The target was a DUF4926 domain-containing protein from an Anaerolineales bacterium.

Target sequence: MIKPAQYDVVEMLQPVLGANLPAGSQGTIVHQYDEEEFEIEFVDEWGETVTLVRLNRQHFLVIWRAEGEESVSVADQVAQLVDRLPENAGTQILNFAHYLSWRTQGLPQTHPV

Starting binder sequence: SDVILAINIAKASAYLILEALNEAELPEEFRRKLPRFISMLKRNIAMFKRIGSPPLEGFIEGNEEILELLREAYEEGADNYDEIEEKAEEVLRM

This is the structural model for those sequences.
Amino acid sequence: MIKPAQYDVVEMLQPVLGANLPAGSQGTIVHQYDEEEFEIEFVDEWGETVTLVRLNRQHFLVIWRAEGEESVSVADQVAQLVDRLPENAGTQILNFAHYLSWRTQGLPQTHPV
Amino acid sequence: SDVILAINIAKASAYLILEALNEAELPEEFRRKLPRFISMLKRNIAMFKRIGSPPLEGFIEGNEEILELLREAYEEGADNYDEIEEKAEEVLRM
């Protein structure tokens, strides 16, 4: 499982409170306080710092790793999300992945529940 | 967006290079990381050029300048670490 680290690039799963930054906003980890909490720098589309915010790892995904200097795969992004969900929600994701797999192969369609 | 992601990657890459320079007690400690950083910047430049947005022009130029300095250090043995540091700091200030 991916553990967030200094200089990883992350994407917010929820808005950044008090900063007018929506879910999906992207930033860079610039400091780690402990295993759960990190300081993230958010920039605008010209590279200027908008804010620095202390956030819990539950509120963001790692999308680019400083270790290895590479983008996080869709599979690993999904794994991060599933790890945060209740077991029944994780099962729903797996069922939908099965549906998409069958759809891609042209197999008879079953609807996700 | 792709542009904001690219900018974050550019700044994170600059942070990594500066961290490596600051942590090295001897020049060869940093030199061992040169192939890694060269590969990283090549990937960054390729990605930024594919996106092709005007805000990335400065970050493309910044990454290209650092890349050339890293190649000089790696391939030619140049002692240009102050220049590398200055250019990486310049990217962070963009």
């Amino acid at each position: 499982m991916i553990k967030p680290a200094q200089y990883d690039v992350v994407e917010m799963l929820q808005p950044v409170l008090g900063a007018n930054l929506p879910a999906g906003s992207q930033g860079t980890i610039v400091h780690q306080y402990d295993e759960e909490e990190f300081e993230i720098e958010f920039v605008d589309e010209w590279g200027e710092t908008v804010t620095l915010v202390r956030l819990n790892r539950q509120h963001f995904l790692v999308i680019w790793r400083a270790e290895g200097e590479e983008s996080v795969s869709v599979a690993d992004q999904v794994a991060q999300l599933v790890d945060r969900l209740p077991e029944n929600a994780g099962t729903q994701i797996l069922n939908f992945a099965h549906y998409l797999s069958w759809r891609t192969q042209g197999l008879p369609q079953t609807h996700p529940v | 967006s792709d542009v904001i992601l690219a900018i974050n990657i550019a700044k994170a890459s600059a942070y990594l290079i500066l961290e490596a320079l600051n942590e090295a007690e001897l020049p060869e400690e940093f030199r061992r990381k040169l192939p890694r950083f060269i590969s990283m910047l090549k990937r960054n430049i390729a990605m930024f050029k594919r996106i092709g947005s005007p805000p990335l022009e400065g970050f493309i130029e910044g990454n290209e300048e650092i890349l050339e300095l890293l190649r000089e250090a790696y391939e030619e043995g140049a002692d240009n670490y102050d220049e590398i540091e200055e250019k990486a700091e310049e990217v962070l200030r963009m």

All structures and outcomes described here were computed, with each effect judged at a predicted interface rather than measured.

The M40W variant was predicted to bind the target much worse than the starting design, which remained the current lead. In the binder's second helix, M40 had rested against target E69. Tryptophan kept that contact and reached target A66, but binder A12 and L16 both lost touch with target W64. The bulky ring may have disturbed the neighboring packing, a cost that new salt bridges elsewhere did not offset.

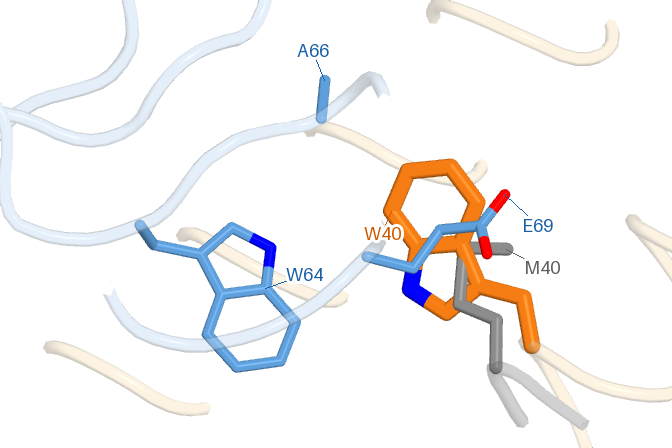
M40W is shown near target W64, A66 and E69, with the old side chain in gray, the new one in orange and target residues in blue. Dashes in these pictures mark polar contacts in a single prediction; the text goes by what most predictions agree on, which may be fewer bonds.

After I7N, in the first helix, the modelled interface was far less stable. Isoleucine had lain against the target loop at E45, W46 and G47. Asparagine stayed against G47 and hydrogen-bonded to the backbone of target D44 and E45, but no longer touched W46. These bonds, which compete with water, apparently could not replace nonpolar packing.

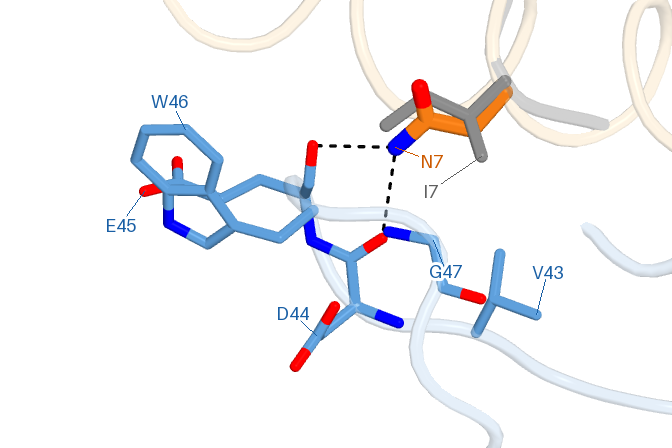
I7N is shown with target residues V43 to G47.

I4E left the binder's predicted hold on the target much looser. Near the start of the first helix, I4 had leaned on target D44 and E45. Glutamate turned instead to target Q26 and hydrogen-bonded to its backbone. Placing a negative charge beside two acidic residues plausibly drove the side chain away from the loop.

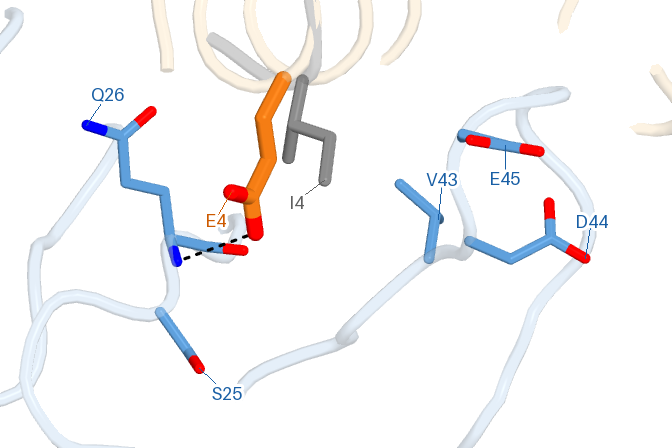
I4E is shown with target Q26, D44 and E45.

Carrying E19R and M40E, the design was probably a much weaker binder than the current lead. Binder E19 had contacted target Y7, and M40 had contacted target E69, but the variant could not be placed reliably on the target. A glutamate at position 40 might repel E69, although neither substitution was tested alone.

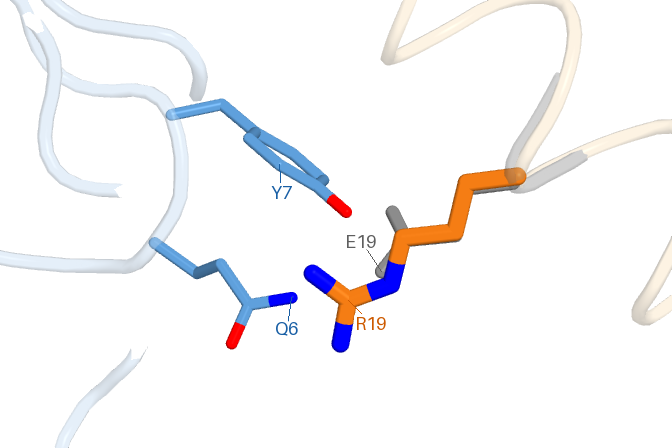
E19R is shown near target Q6 and Y7, with the variant laid onto the earlier design's pose.

With Y15H included, the binder was expected to outbind the current lead, and this variant took its place. The first-helix tyrosine had touched target Y7 and V30 and hydrogen-bonded to target E41. The smaller histidine ring kept only the contact with Y7. The contacts do not explain the gain, but they suggest that the bond to E41 was dispensable.

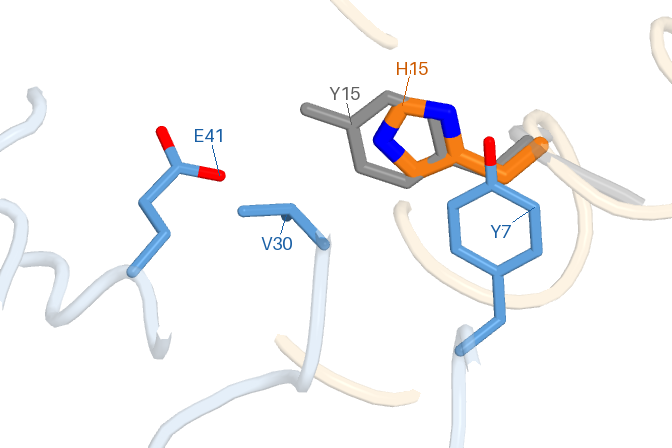
Y15H is shown with target Y7, V30 and E41.

For the variant with N8T and R43Y, predicted affinity fell far below that of the current lead, which now carried H15. Binder N8 had nestled against target V9 and G27 while hydrogen-bonding to the side chain and backbone of target T28. Binder R43 had bonded to the backbone of target E69. No dependable binding arrangement emerged. The shorter threonine may have been unable to reach T28, but the loss of the arginine could also have mattered.

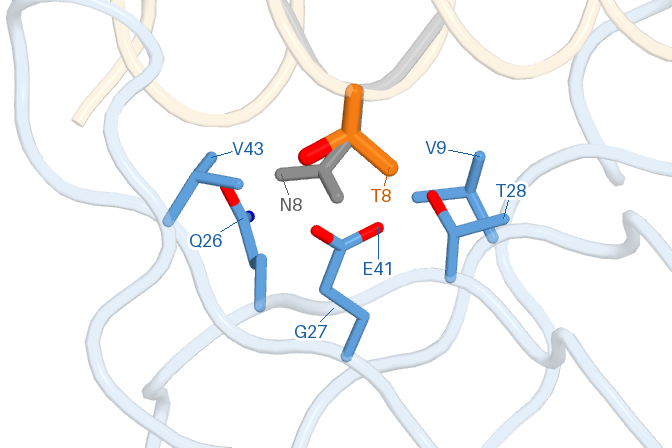
N8T is shown near target V9, G27 and T28, with the variant laid onto the earlier design's pose.

The I7Q variant bound much worse in the prediction. Glutamine preserved the isoleucine's contacts with target E45 and W46 and added a hydrogen bond to the E45 backbone, but lost target G47. Since both amides fared poorly whether or not they touched W46, this position seemed to prefer a nonpolar side chain.

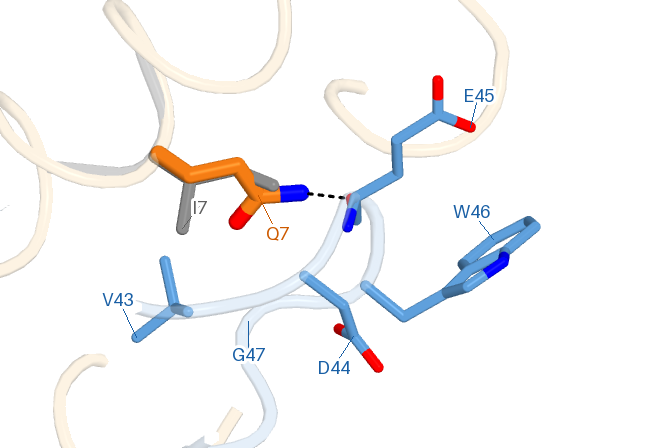
I7Q is shown with target residues V43 to G47.

The computed interface after A12M was much less stable. Alanine had sat against target W64 from the middle of the first helix, and with methionine there was no credible placement of the binder. The helix probably approached the target too closely here to accommodate a long side chain.

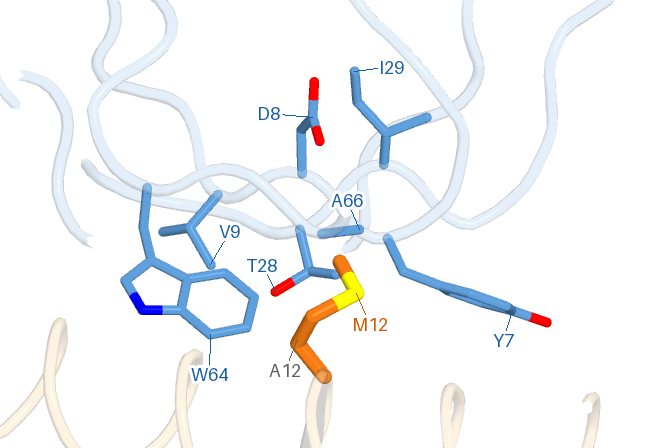
A12M is shown near target Y7, V9 and W64, with the variant laid onto the earlier design's pose.

F37Q loosened the modelled hold on the target considerably. This second-helix phenylalanine had only grazed target E69, and glutamine made no lasting contact, while binder A12 parted from target W64. So little direct contact was at stake that the effect was perhaps indirect, with the ring normally supporting the binder's own helices.

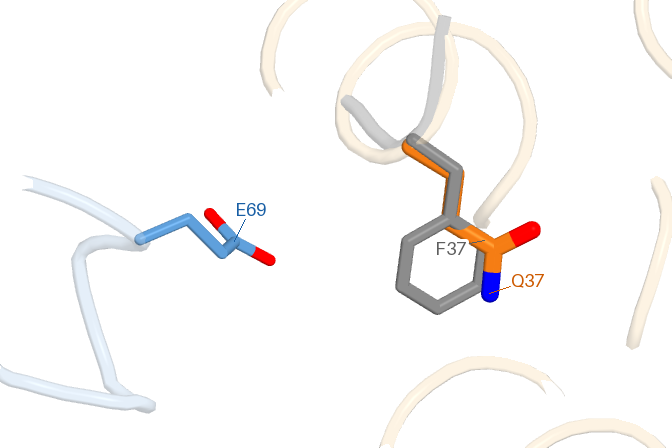
F37Q is shown with target E69.

With S13E and P55A together, the design was likely a far weaker binder than the current lead. Position 13, in the first helix, only brushed target W64 before and after. Position 55, in the third helix, met target W46 as either proline or alanine. Binder L16 did lose its contact with W64, hinting at a shift in the first helix that could not be assigned to either substitution.

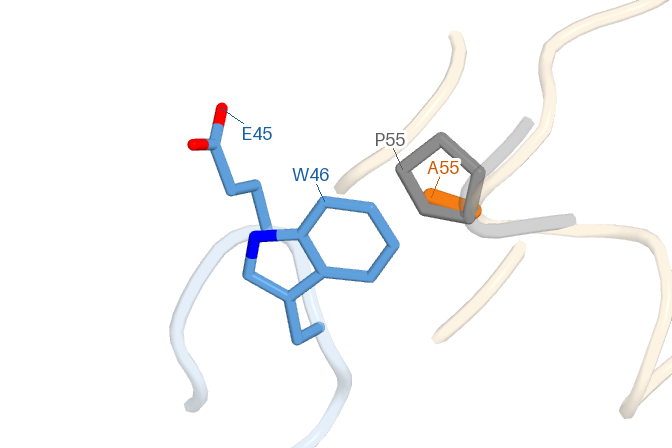
P55A is shown with target E45 and W46.

With A12E in place, the binder was expected to underperform the current lead by a wide margin. As with methionine, the alanine's contact with target W64 gave way to a complex that could not be modelled with confidence. Both a nonpolar and a charged replacement had now fared badly, which pointed to size as the shared problem.

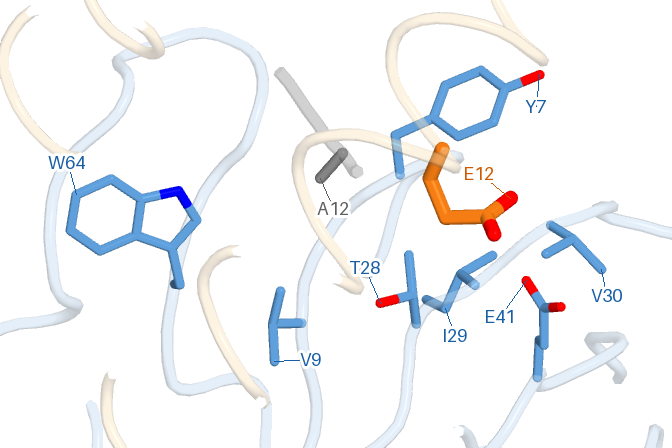
A12E is shown with target Y7, V9, T28 and W64.

The pair R36T and F59K sharply decreased predicted affinity. Threonine still touched target E69 from the second helix, but could not form the arginine's salt bridge. In the third helix, F59 had skimmed target W46 and G47, whereas lysine found no consistent partner. Binder I7 and K11 also came away from G47. The lost charge pairing, the loosened loop contacts or both may have been responsible.

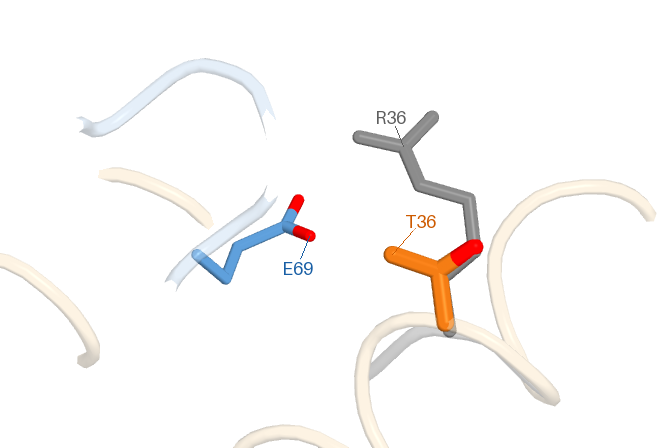
R36T is shown with target E69.

The variant combining N8L and I9L was predicted to bind much worse. Binder L8 lay against target V9, Q26, G27 and V43, but had no polar group to reproduce the asparagine's hydrogen bonds to target T28. Binder L9 met target W64 as isoleucine had. Nearby, binder I4 lost target D44, and L5 lost target I63 and its backbone bond to Q26. Extra nonpolar contact seemed a poor exchange for these interactions, though I9L may have contributed.

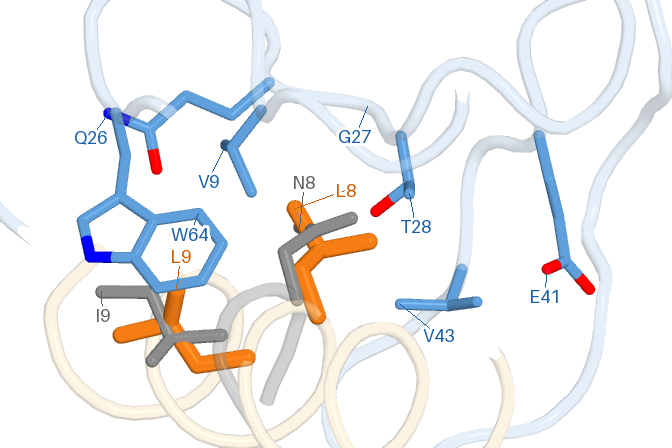
N8L and I9L are shown with target V9, Q26, G27, T28 and W64.

After L5H and L16I, the modelled interface was about as stable as before, and the current lead was retained. Like leucine, binder H5 touched target I63 and hydrogen-bonded with Q26, against which it also packed. Binder I16 preserved the contacts with target Y7, W64 and A66, while N8 lost its bond to the target T28 backbone. The pair was plausibly tolerated because the packing at both positions survived.

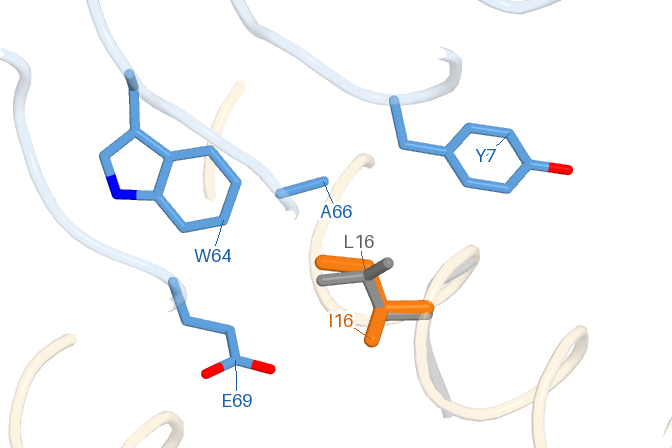
L16I is shown with target Y7, W64, A66 and E69.

I7V with E19Q tightened the predicted hold on the target, and this variant became the current lead, retaining H15. Valine touched target V43 and E45, giving up the isoleucine's contacts with W46 and G47. Binder Q19 rested on target Y7 as glutamate had, but without the charge. Binder V3 and P55 gained contact with target E45, and F59 with W46. A smaller nonpolar residue may have let the loop settle against more of the binder, although the benefit could not be divided between the substitutions.

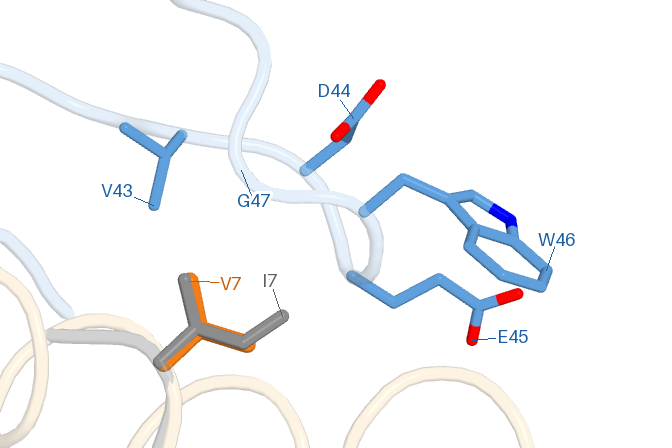
I7V is shown with target residues V43 to G47.

Carrying R43H and P55V, the design was probably a much weaker binder than this new lead. The shorter histidine lost the arginine's hydrogen bond to the target E69 backbone and formed nothing steady in its place. Binder V55 kept target E45 but lost W46. Binder V3 also left E45, while A12 and M40 left target W64, so the weakening appeared to extend across the interface.

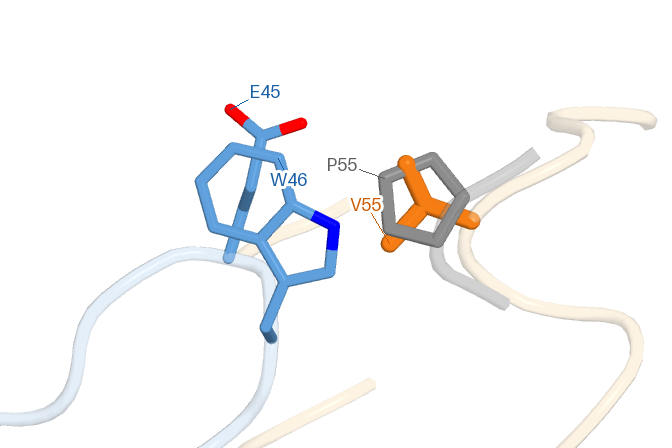
P55V is shown with target E45 and W46.

With L16K included, the binder was expected to fall far short of the current lead. Leucine had covered target Y7, W64 and A66. Lysine stayed with A66, bonded to its backbone and formed a salt bridge with target E69, but abandoned both aromatic rings. Given that isoleucine had kept those contacts in a tolerated variant, nonpolar coverage seemed worth more here than a charge pair.

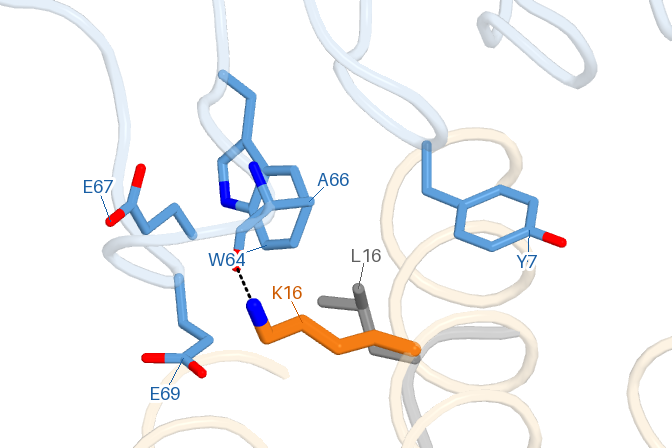
L16K is shown with target Y7, W64, A66 and E69.

For I9Y combined with P55F, computed affinity dropped steeply relative to the current lead. Binder Y9 kept target W64, reached target V9 and hydrogen-bonded to target S71. Binder F55 touched target E45 and W46, as proline had. However, binder L5 lost target I63 and its backbone bond to Q26, and V7 lost E45. One or both larger rings may have pushed the start of the first helix off the target.

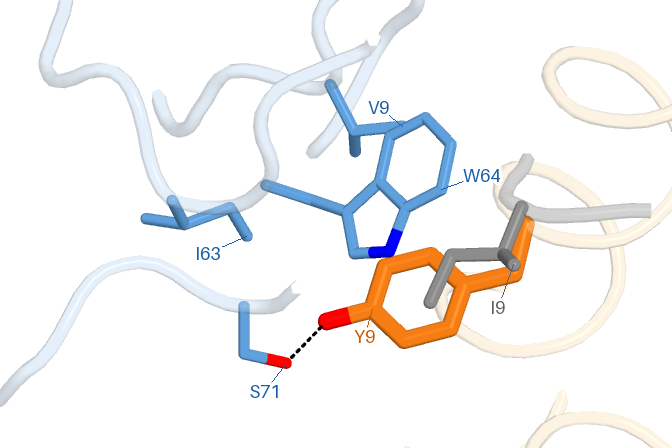
I9Y is shown with target V9, I63, W64 and S71.

The best design overall carried I7V, Y15H and E19Q, and was predicted to bind far better than the starting design, with a confidently modelled interface.

Final binder sequence: SDVILAVNIAKASAHLILQALNEAELPEEFRRKLPRFISMLKRNIAMFKRIGSPPLEGFIEGNEEILELLREAYEEGADNYDEIEEKAEEVLRM

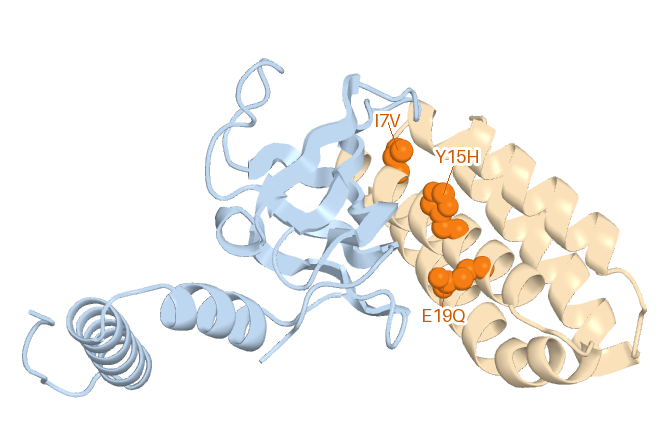
The final complex is shown with the target in pale blue, the binder in pale orange and the side chains that differ from the start as orange spheres.

Against this target, the predictions favored a closely seated first helix with mostly compact side chains. The target loop from V43 to G47 suited nonpolar binder residues, with isoleucine at 4 and valine at 7, supported by P55 and F59. Binder L5 met target Q26 and I63, and N8 supplied hydrogen bonds to target T28. Around target W64 and Y7, the preferred arrangement was isoleucine at binder position 9, a small alanine at 12, an aliphatic residue at 16, histidine at 15 and glutamine at 19. From the second helix, binder R36 and R43 engaged target E69, M40 lay against E69 and W64, and F37 possibly provided structural support. The evidence for positions changed only in pairs, including 5, 8, 9, 19, 36, 43, 55 and 59, was less direct.

The predictions disfavored enlarging binder position 12, placing tryptophan at 40, adding charge at 4 or 16, and putting amides at 7 or 37. New hydrogen bonds and salt bridges repeatedly failed to compensate when existing nonpolar packing was lost.